The target is a flavoprotein from Actinomycetes: MPENTENTGSAANTGKTENTGNTAGAGNQEIPDLGEKRILFVVTGSINASLTPYWLHWLRQSFPRITSDLLVTRSAQRFVTLDALRRLVDGDVWTDDYADPSLPESAHVEIGERVDAFAVFPATLDFAMRLASGNCNTPATMALQITEKPIVLATAFPAGNAVVEHHMELLLRRPNVSVSRTVAAYSVGKRKWEGETGFYLPSVLKELEGMFDAEGRR

Our starting design is a 63-residue minibinder: MSEAEKAYKERMKEYEFAIEDLEKEIAEAGDDGEETAEKKAVLKMLKGEYDTLKTTYKDLFLN

Predicted complex (target, then binder):
């Protein structure tokens, strides 16, 4: 049985978060209202990346005014293909590597100017630590280091040791960086509800809604 | 077999077992109680996720 790699902490929320198409009579109040937005998703390498097509299909149906761009790490491409992702988004899909000839010439500048926000979905431990330590040697890490626009991390790793916690704390001191809330997870390996996951797109969108609302009040 | 392909196969197998178990539990219950409704909702989600895993597996390793 694989180890639990999606659980990144604890949260009180254990409810289901089925947000789209089935909220008639139940209330739009819990569904984020993002309006017309362009979001860049950074897809990093864990088995969770294999479910990115599921969530992008859901996003297209549930939030048709959101335009998605993707930067996909080399490690993520072991779990999902660029071709599958291109069929599911209206924006661009790139490898997170400056060697990708389809990238704009000043990729981190041009991408940062055209998007309203970033989401790292999933955010692996490796990627989070690279970001926390100031790494900027790929289009994604460079754009994330220089942007003042909202960044949400959907963490896909367990609670760490003191070193990991220190780096996450440092990263979260940036006023534009947040971690999406975890939700109760069904453990496929144990075949029961156990643990929590940060790899849940509705939580990412809810976090972004709050960050956009804060920007509007300024 | 690569480590990524092995991880994929293990994950898909876990989904297959979970789906089979839930289908059996729902069939054995035979009613529409609250617990059965929750299991049906989980089953629907797992089937959608499993379909995605199968498609991606074919794209990565069989094509």
């Amino acid at each position: 049985m694989p180890e639990n790699t999606e659980n990144t902490g604890s949260a009180a929320n254990t409810g289901k978060t089925e947000n789209t198409g089935n909220t008639a009579g139940a209330g739009n109040q819990e569904i984020p209202d993002l309006g017309e937005k362009r979001i860049l998703f950074v897809v990093t390498g864990s088995i969770n990346a294999s479910l990115t097509p599921y969530w992008l299909h859901w996003l297209r149906q549930s939030f048709p005014r959101i335009t998605s761009d993707l930067l996909v790490t080399r490690s993520a491409q072991r779990f999902v293909t660029l071709d599958a992702l291109r069929r599911l988004v209206d924006g661009d899909v790139w490898t997170d590597d400056y060697a990708d000839p389809s990238l704009p010439e000043s990729a981190h500048v041009e991408i940062g100017e055209r998007v309203d926000a970033f989401a790292v979905f999933p955010a692996t431990l490796d990627f989070a630590m690279r970001l926390a330590s100031g790494n900027c040697n790929t289009p994604a890490t460079m754009a994330l280091q220089i942007t003042e626009k909202p960044i949400v991390l959907a963490t896909a790793f367990p609670a760490g040791n003191a070193v990991v916690e220190h780096h996450m704390e440092l990263l979260l001191r940036r006023p534009n960086v947040s971690v999406s809330r975890t939700v109760a997870a069904y453990s496929v390996g144990k075949r029961k509800w156990e643990g929590e996951t940060g790899f849940y797109l509705p939580s990412v969108l809810k976090e972004l809604e709050g960050m956009f609302d804060a920007e509007g009040r300024r | 077999m690569s480590e990524a392909e092995k991880a994929y196969k293990e994950r898909m197998k876990e989904y297959e077992f979970a789906i089979e178990d839930l289908e059996k539990e729902i069939a054995e219950a035979g009613d529409d109680g609250e617990e059965t409704a929750e299991k049906k909702a989980v089953l629907k989600m797992l089937k959608g996720e499993y379909d995605t895993l199968k498609t991606t597996y074919k794209d990565l390793f069989l094509n």

Let's look at the site. The binder's first helix lies against the target's Ile47, Ser50 and Phe79 and reaches the loop carrying Val188 and Arg191. Its second helix runs from the target's Tyr186 and Trp193, past Leu51 and Tyr54, to Phe79, Val80 and Thr81.

Every structure and every effect on binding here is computed by a predictive model, not measured. Each variant is built on the best design so far, which we'll call the working design.

## Position 49

After p.Glu49Thr, predicted binding deteriorates. The binder's Glu49, in the second helix, rests against the target's Leu51 and Tyr54; with threonine, the model cannot place the binder reliably. Perhaps this short, branched side chain lacks the reach. We keep glutamate.

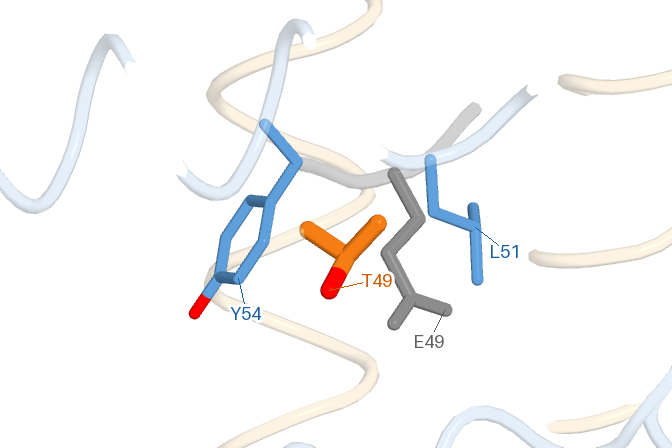
The p.Glu49Thr edit beside target Leu51 and Tyr54, with the old side chain gray, the new one orange and target residues blue. These views use one predicted model apiece and draw its polar contacts as dashes; the text goes by what most predictions agree on, which may be fewer bonds.

## Position 61

Now p.Phe61Asn against the working design: predicted to be equivalent. Neither side chain holds a lasting contact with the target, which probably explains the tolerance. The binder shifts, bringing its Ala4 against target Phe79, but the edit is not retained.

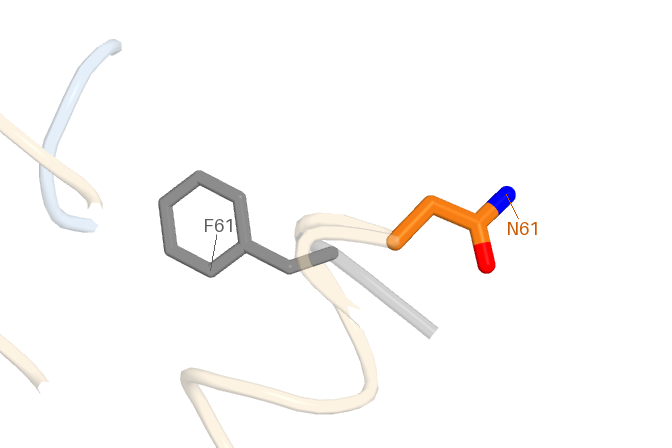
The p.Phe61Asn edit, with the old binder laid onto the new pose and no target residue near enough to draw.

## Positions 18, 49 and 60

This variant combines p.Ala18Leu, p.Glu49Asn and p.Leu60Asn, and predicted affinity decreases. The original residues meet different parts of the target: Ala18 touches Arg191, Glu49 touches Leu51 and Tyr54, and Leu60 touches Phe79, Val80 and Thr81. The variant has no dependable placement. Shortening position 49 is again a suspect, but we cannot separate the edits, and we keep none.

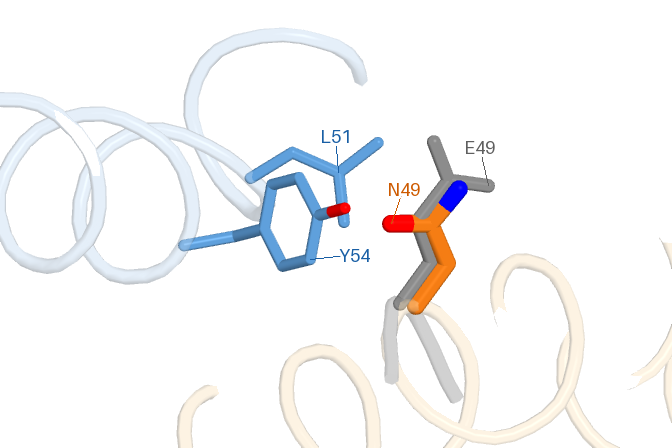
The p.Glu49Asn edit near target Leu51 and Tyr54, with the variant laid onto the earlier pose.

## Position 60

The p.Leu60His variant's predicted binding parallels the working design's. As the binder shifts, histidine keeps the contacts with target Phe79 and Thr81, trades Val80 for Arg78, and hydrogen-bonds to the backbone of Gln77 and Arg78. Those polar bonds may simply offset the loss of leucine's greasy surface. Leucine stays.

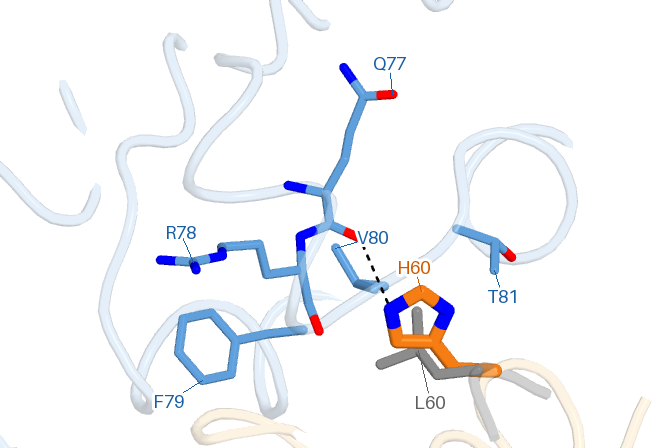
The p.Leu60His edit with target Gln77, Arg78, Phe79, Val80 and Thr81.

## Position 8

With p.Tyr8Phe, the binder is expected to bind far more readily. In the first helix, Tyr8 sits against the target's Ile47, Ser50 and Phe79, hydrogen-bonding to the backbone of Phe79. Phenylalanine gives up that bond but keeps the same neighbors as the binder resettles.

Why would losing a hydrogen bond help? A buried hydroxyl must shed water and satisfy a strict geometry, so a plain ring may fit this largely hydrophobic patch more comfortably. This becomes the working design.

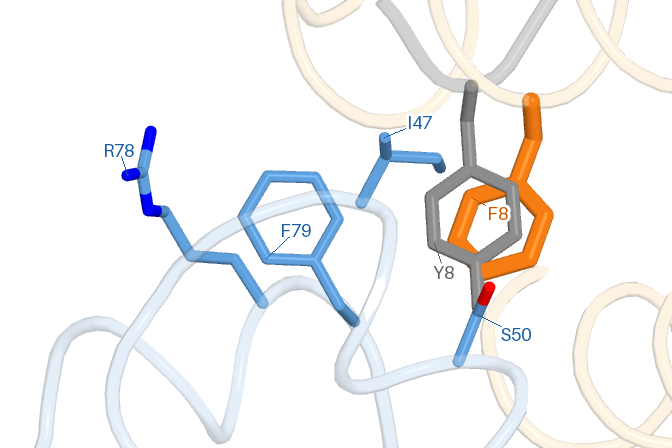
The p.Tyr8Phe edit with target Ile47, Ser50, Arg78 and Phe79.

## Position 53

Against the target, the p.Leu53Ala form is predicted to perform far worse than the working design. The binder's Leu53 only grazes target Ser50 and Leu51, yet with alanine the model finds no convincing arrangement. Such light contact hardly explains the loss; leucine may also brace the binder's own helices. We keep it.

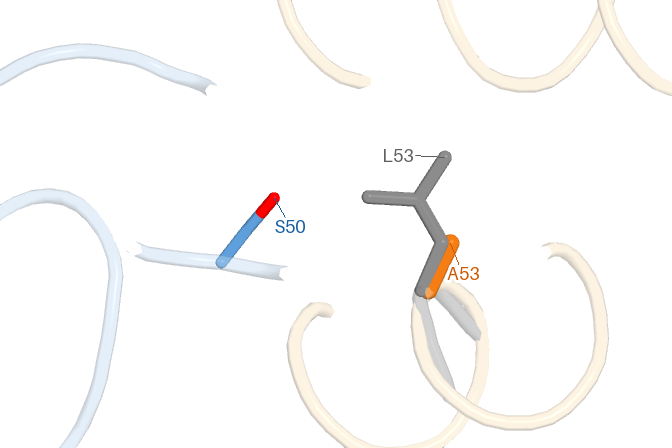
The p.Leu53Ala edit near target Ser50, with the variant laid onto the earlier pose.

## Positions 8, 18 and 46

After p.Phe8Gln, p.Ala18Val and p.Leu46Phe together, predicted binding deteriorates sharply. Beforehand, binder Phe8 occupies the target's Ile47 and Phe79 patch, Ala18 meets Val188 and Arg191, and Leu46 meets Tyr186. Afterward, the placement is uncertain. Replacing the ring with a polar amide could be costly, as could crowding at the other positions. All are discarded.

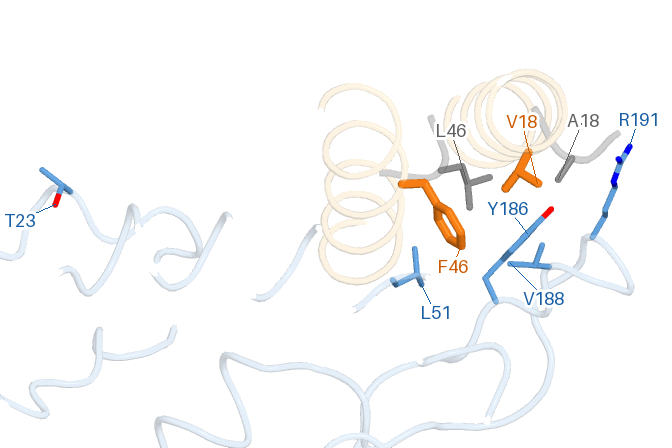
The p.Leu46Phe and p.Ala18Val edits with target Thr23, Leu51, Tyr186, Val188 and Arg191.

## Position 60 again

Next, p.Leu60Trp versus the working design: much weaker, by prediction. Leucine fits against the target's Phe79, Val80 and Thr81, whereas tryptophan leaves the binder without a credible position. Since histidine was tolerated, the larger double ring probably exceeds the available room. Leucine remains.

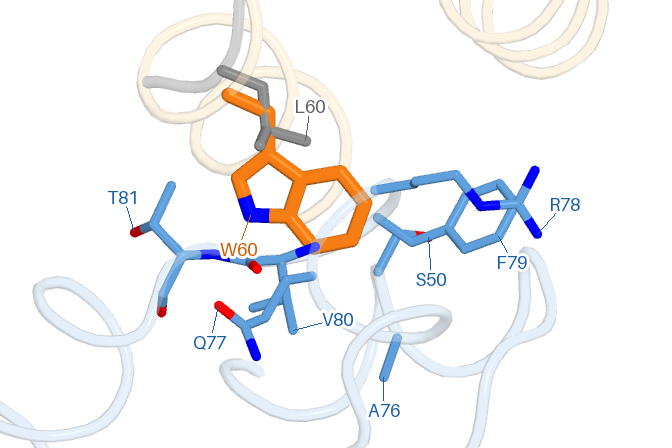
The p.Leu60Trp edit near target Ser50 and Ala76 through Thr81, with the variant laid onto the earlier pose.

## Position 38

For variant p.Glu38Leu, computed affinity roughly matches the working design's. Neither glutamate nor leucine engages the target consistently from this spot on the second helix, so the added hydrophobic surface apparently finds no partner. We stay with glutamate.

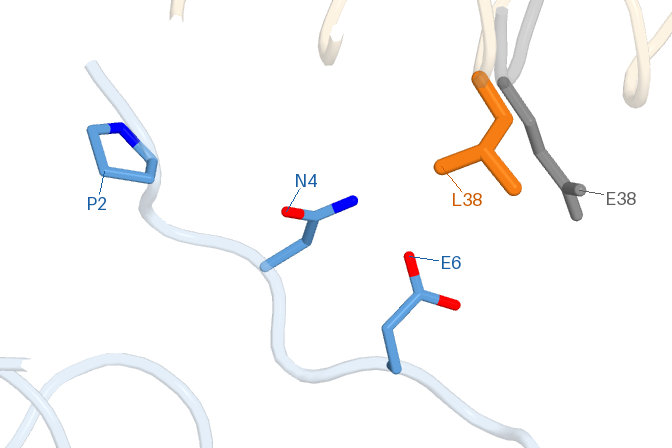
The p.Glu38Leu edit with target Pro2, Asn4 and Glu6.

## Positions 8, 17 and 41

The variant carrying p.Phe8Tyr, p.Phe17Leu and p.Ala41Phe underperforms the working design in predicted binding. Binder Tyr8 recovers its hydrogen bond to the backbone of target Phe79 but loses Ile47. Leu17 touches target Arg191, as phenylalanine did, and Phe41 just brushes target Ala26, where alanine had no regular partner. The result agrees with the earlier preference for Phe8, though the other edits may contribute. None goes forward.

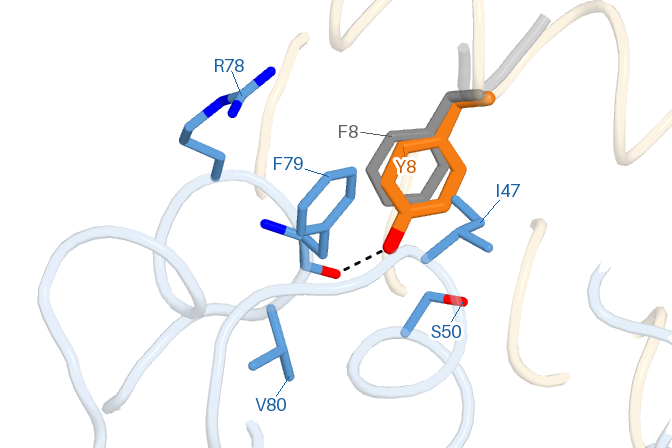
The p.Phe8Tyr edit with target Ile47, Ser50, Arg78, Phe79 and Val80.

## Position 11

Given p.Arg11His, the binder is expected to bind less readily. Both side chains lean on the target's Ile47, so the contacts do not explain the difference. Arginine's flexible reach or its charge might matter, and we keep it.

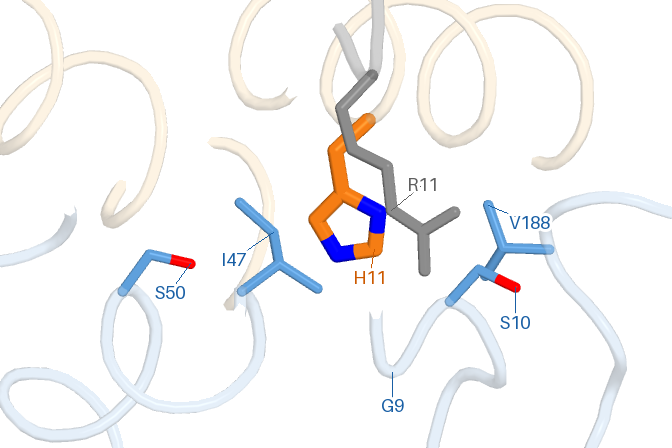
The p.Arg11His edit with target Gly9, Ser10, Ile47, Ser50 and Val188.

## Position 45

The p.Met45Leu form is predicted to perform far better than the working design. In the second helix, Met45 only skims the target's Tyr54, while leucine settles against both Tyr54 and Trp55. Its compact, less flexible side chain plausibly suits those aromatic rings.

The whole binder also moves. Its Ala18 gains target Tyr186, Leu22 meets Trp193, and Glu25 hydrogen-bonds to Trp193, while Asp21 no longer lies against Arg191. The benefit may therefore be partly distant from the edit. We carry Leu45 forward.

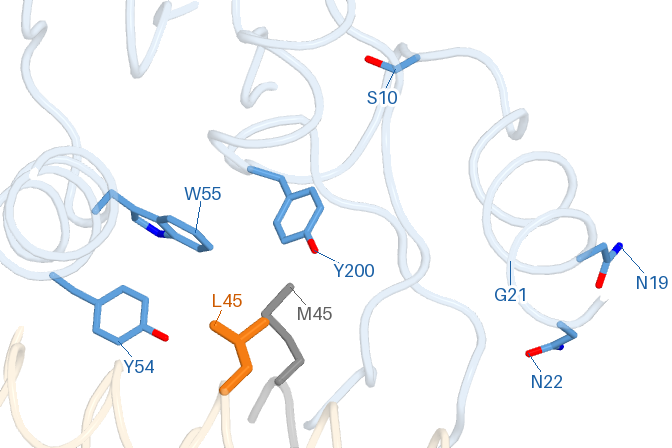
The p.Met45Leu edit with nearby target residues, including Asn22, Tyr54 and Trp55.

## Positions 14, 49 and 52

After p.Glu14Thr, p.Glu49Gln and p.Thr52Val, predicted binding improves. Binder Thr14 retains glutamate's contact with target Val188 and adds Thr20. Gln49 keeps target Tyr54, gives up Leu51 and a hydrogen bond to Trp55, and now hydrogen-bonds to Asn22. Val52 stays against target Leu51 and Tyr54 but releases Pro53.

Glutamine preserves glutamate's length without its charge, and valine offers threonine's shape without its hydroxyl. Both may suit this rather hydrophobic surface, though no edit can be credited alone.

Elsewhere, as the binder shifts, its Ala7 gains target Ile47, Arg11 hydrogen-bonds to Asn48, and Tyr15 meets Leu51. Its Leu22, Glu25 and Val42 leave Trp193. All three edits enter the working design.

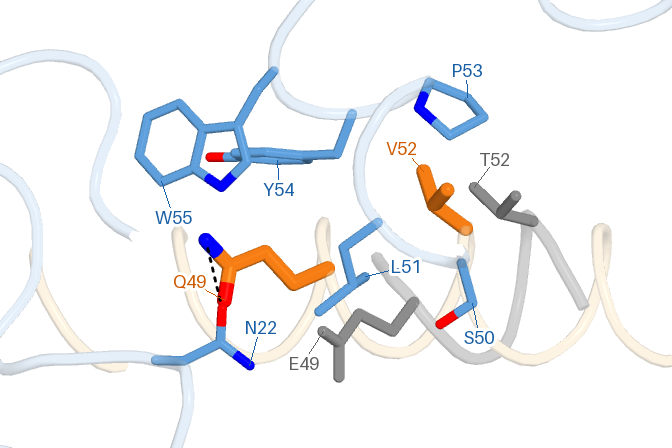
The p.Glu49Gln and p.Thr52Val edits with target Asn22, Ser50, Leu51, Pro53, Tyr54 and Trp55.

## Positions 8, 14 and 49

Now p.Phe8Trp, p.Thr14Gly and p.Gln49Asn against the working design: predicted to be far weaker, with no trustworthy placement. Tryptophan may crowd the target's Ile47 and Phe79. Glycine removes the side chain touching target Thr20 and Val188 and can loosen a helix, while asparagine may fall short of target Asn22. Any of these could be responsible, and we keep none.

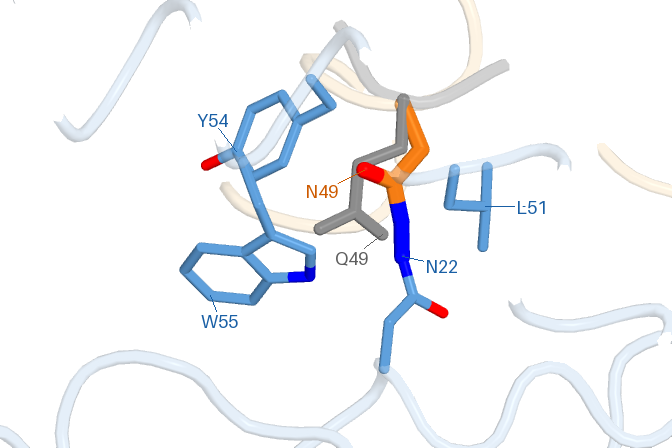
The p.Gln49Asn edit with target Asn22, Leu51, Tyr54 and Trp55.

## Position 38 again

For variant p.Glu38Lys, computed affinity decreases steeply. Binder Glu38 now lightly brushes target Asn28, and lysine finds no consistent partner. The binder shifts: its Ala4 loses target Phe79, and Ala7 and Phe8 lose Ile47, while Thr14, Tyr15 and Ala18 gain Gly189, Val188 and Arg191, respectively.

The local contacts don't explain so large an effect. Leucine was tolerated on an earlier design, so the added positive charge may matter more than losing the acid. Glutamate stays.

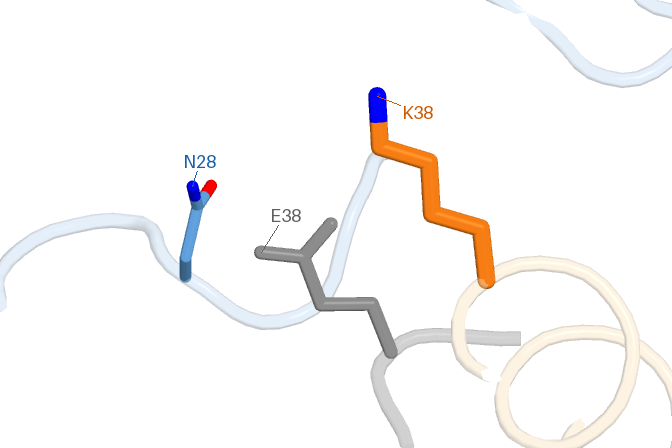
The p.Glu38Lys edit beside target Asn28.

## Position 59

The p.Asp59Ile variant's predicted binding parallels the working design's. Both side chains make only glancing contact with target Thr81, suggesting little depends on this position. In the shifted complex, binder Thr14 gains target Ala12 and Leu60 loses Thr81. We leave aspartate in place.

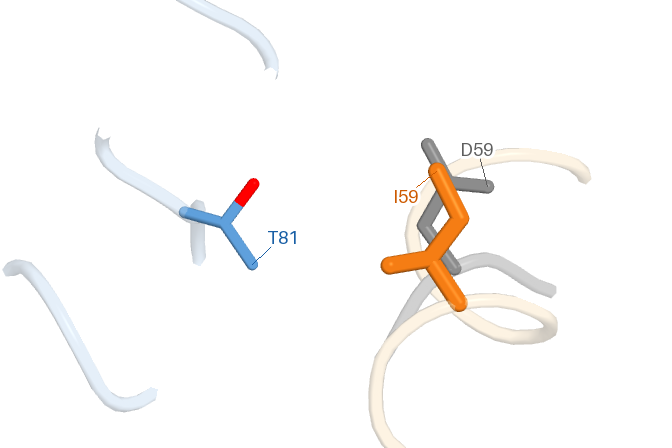
The p.Asp59Ile edit beside target Thr81.

## What this target wants

The best design carries p.Tyr8Phe, p.Glu14Thr, p.Met45Leu, p.Glu49Gln and p.Thr52Val. Its interface is modelled with confidence, and it is predicted to bind far better than the start.

Here is its sequence: MSEAEKAFKERMKTYEFAIEDLEKEIAEAGDDGEETAEKKAVLKLLKGQYDVLKTTYKDLFLN

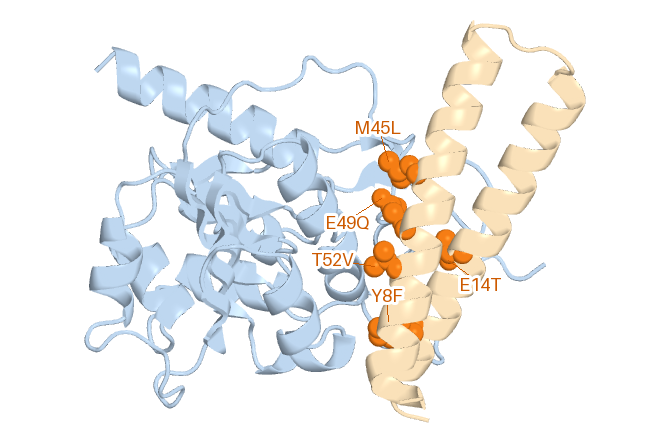
The final complex, with the target pale blue, the binder pale orange and side chains that differ from the start as orange spheres.

On the first helix, the predictions favor phenylalanine at position 8, against the target's Ile47, Ser50 and Phe79. They prefer arginine to histidine at 11, beside target Ile47 and Asn48. Farther along, binder Phe17 lies against target Tyr186, Val188 and Arg191, and Glu20 and Asp21 form salt bridges with Arg191, although none of these was tested alone.

On the second helix, they favor leucine at 45, even though its contacts with target Tyr54 and Trp55 do not persist in the final model. Position 49 seems to need a long polar side chain near target Tyr54, with Gln49, Val52 and Thr14 favored as a set. Leucine is preferred to alanine at 53, and position 60 accepts a medium-sized residue, leucine or histidine, against target Phe79 and Thr81.

Positions 59 and 61 tolerate the substitutions tried. The predictions argue against a hydroxyl on the ring at 8, a short side chain at 49 or 53, tryptophan at 60 and lysine at 38.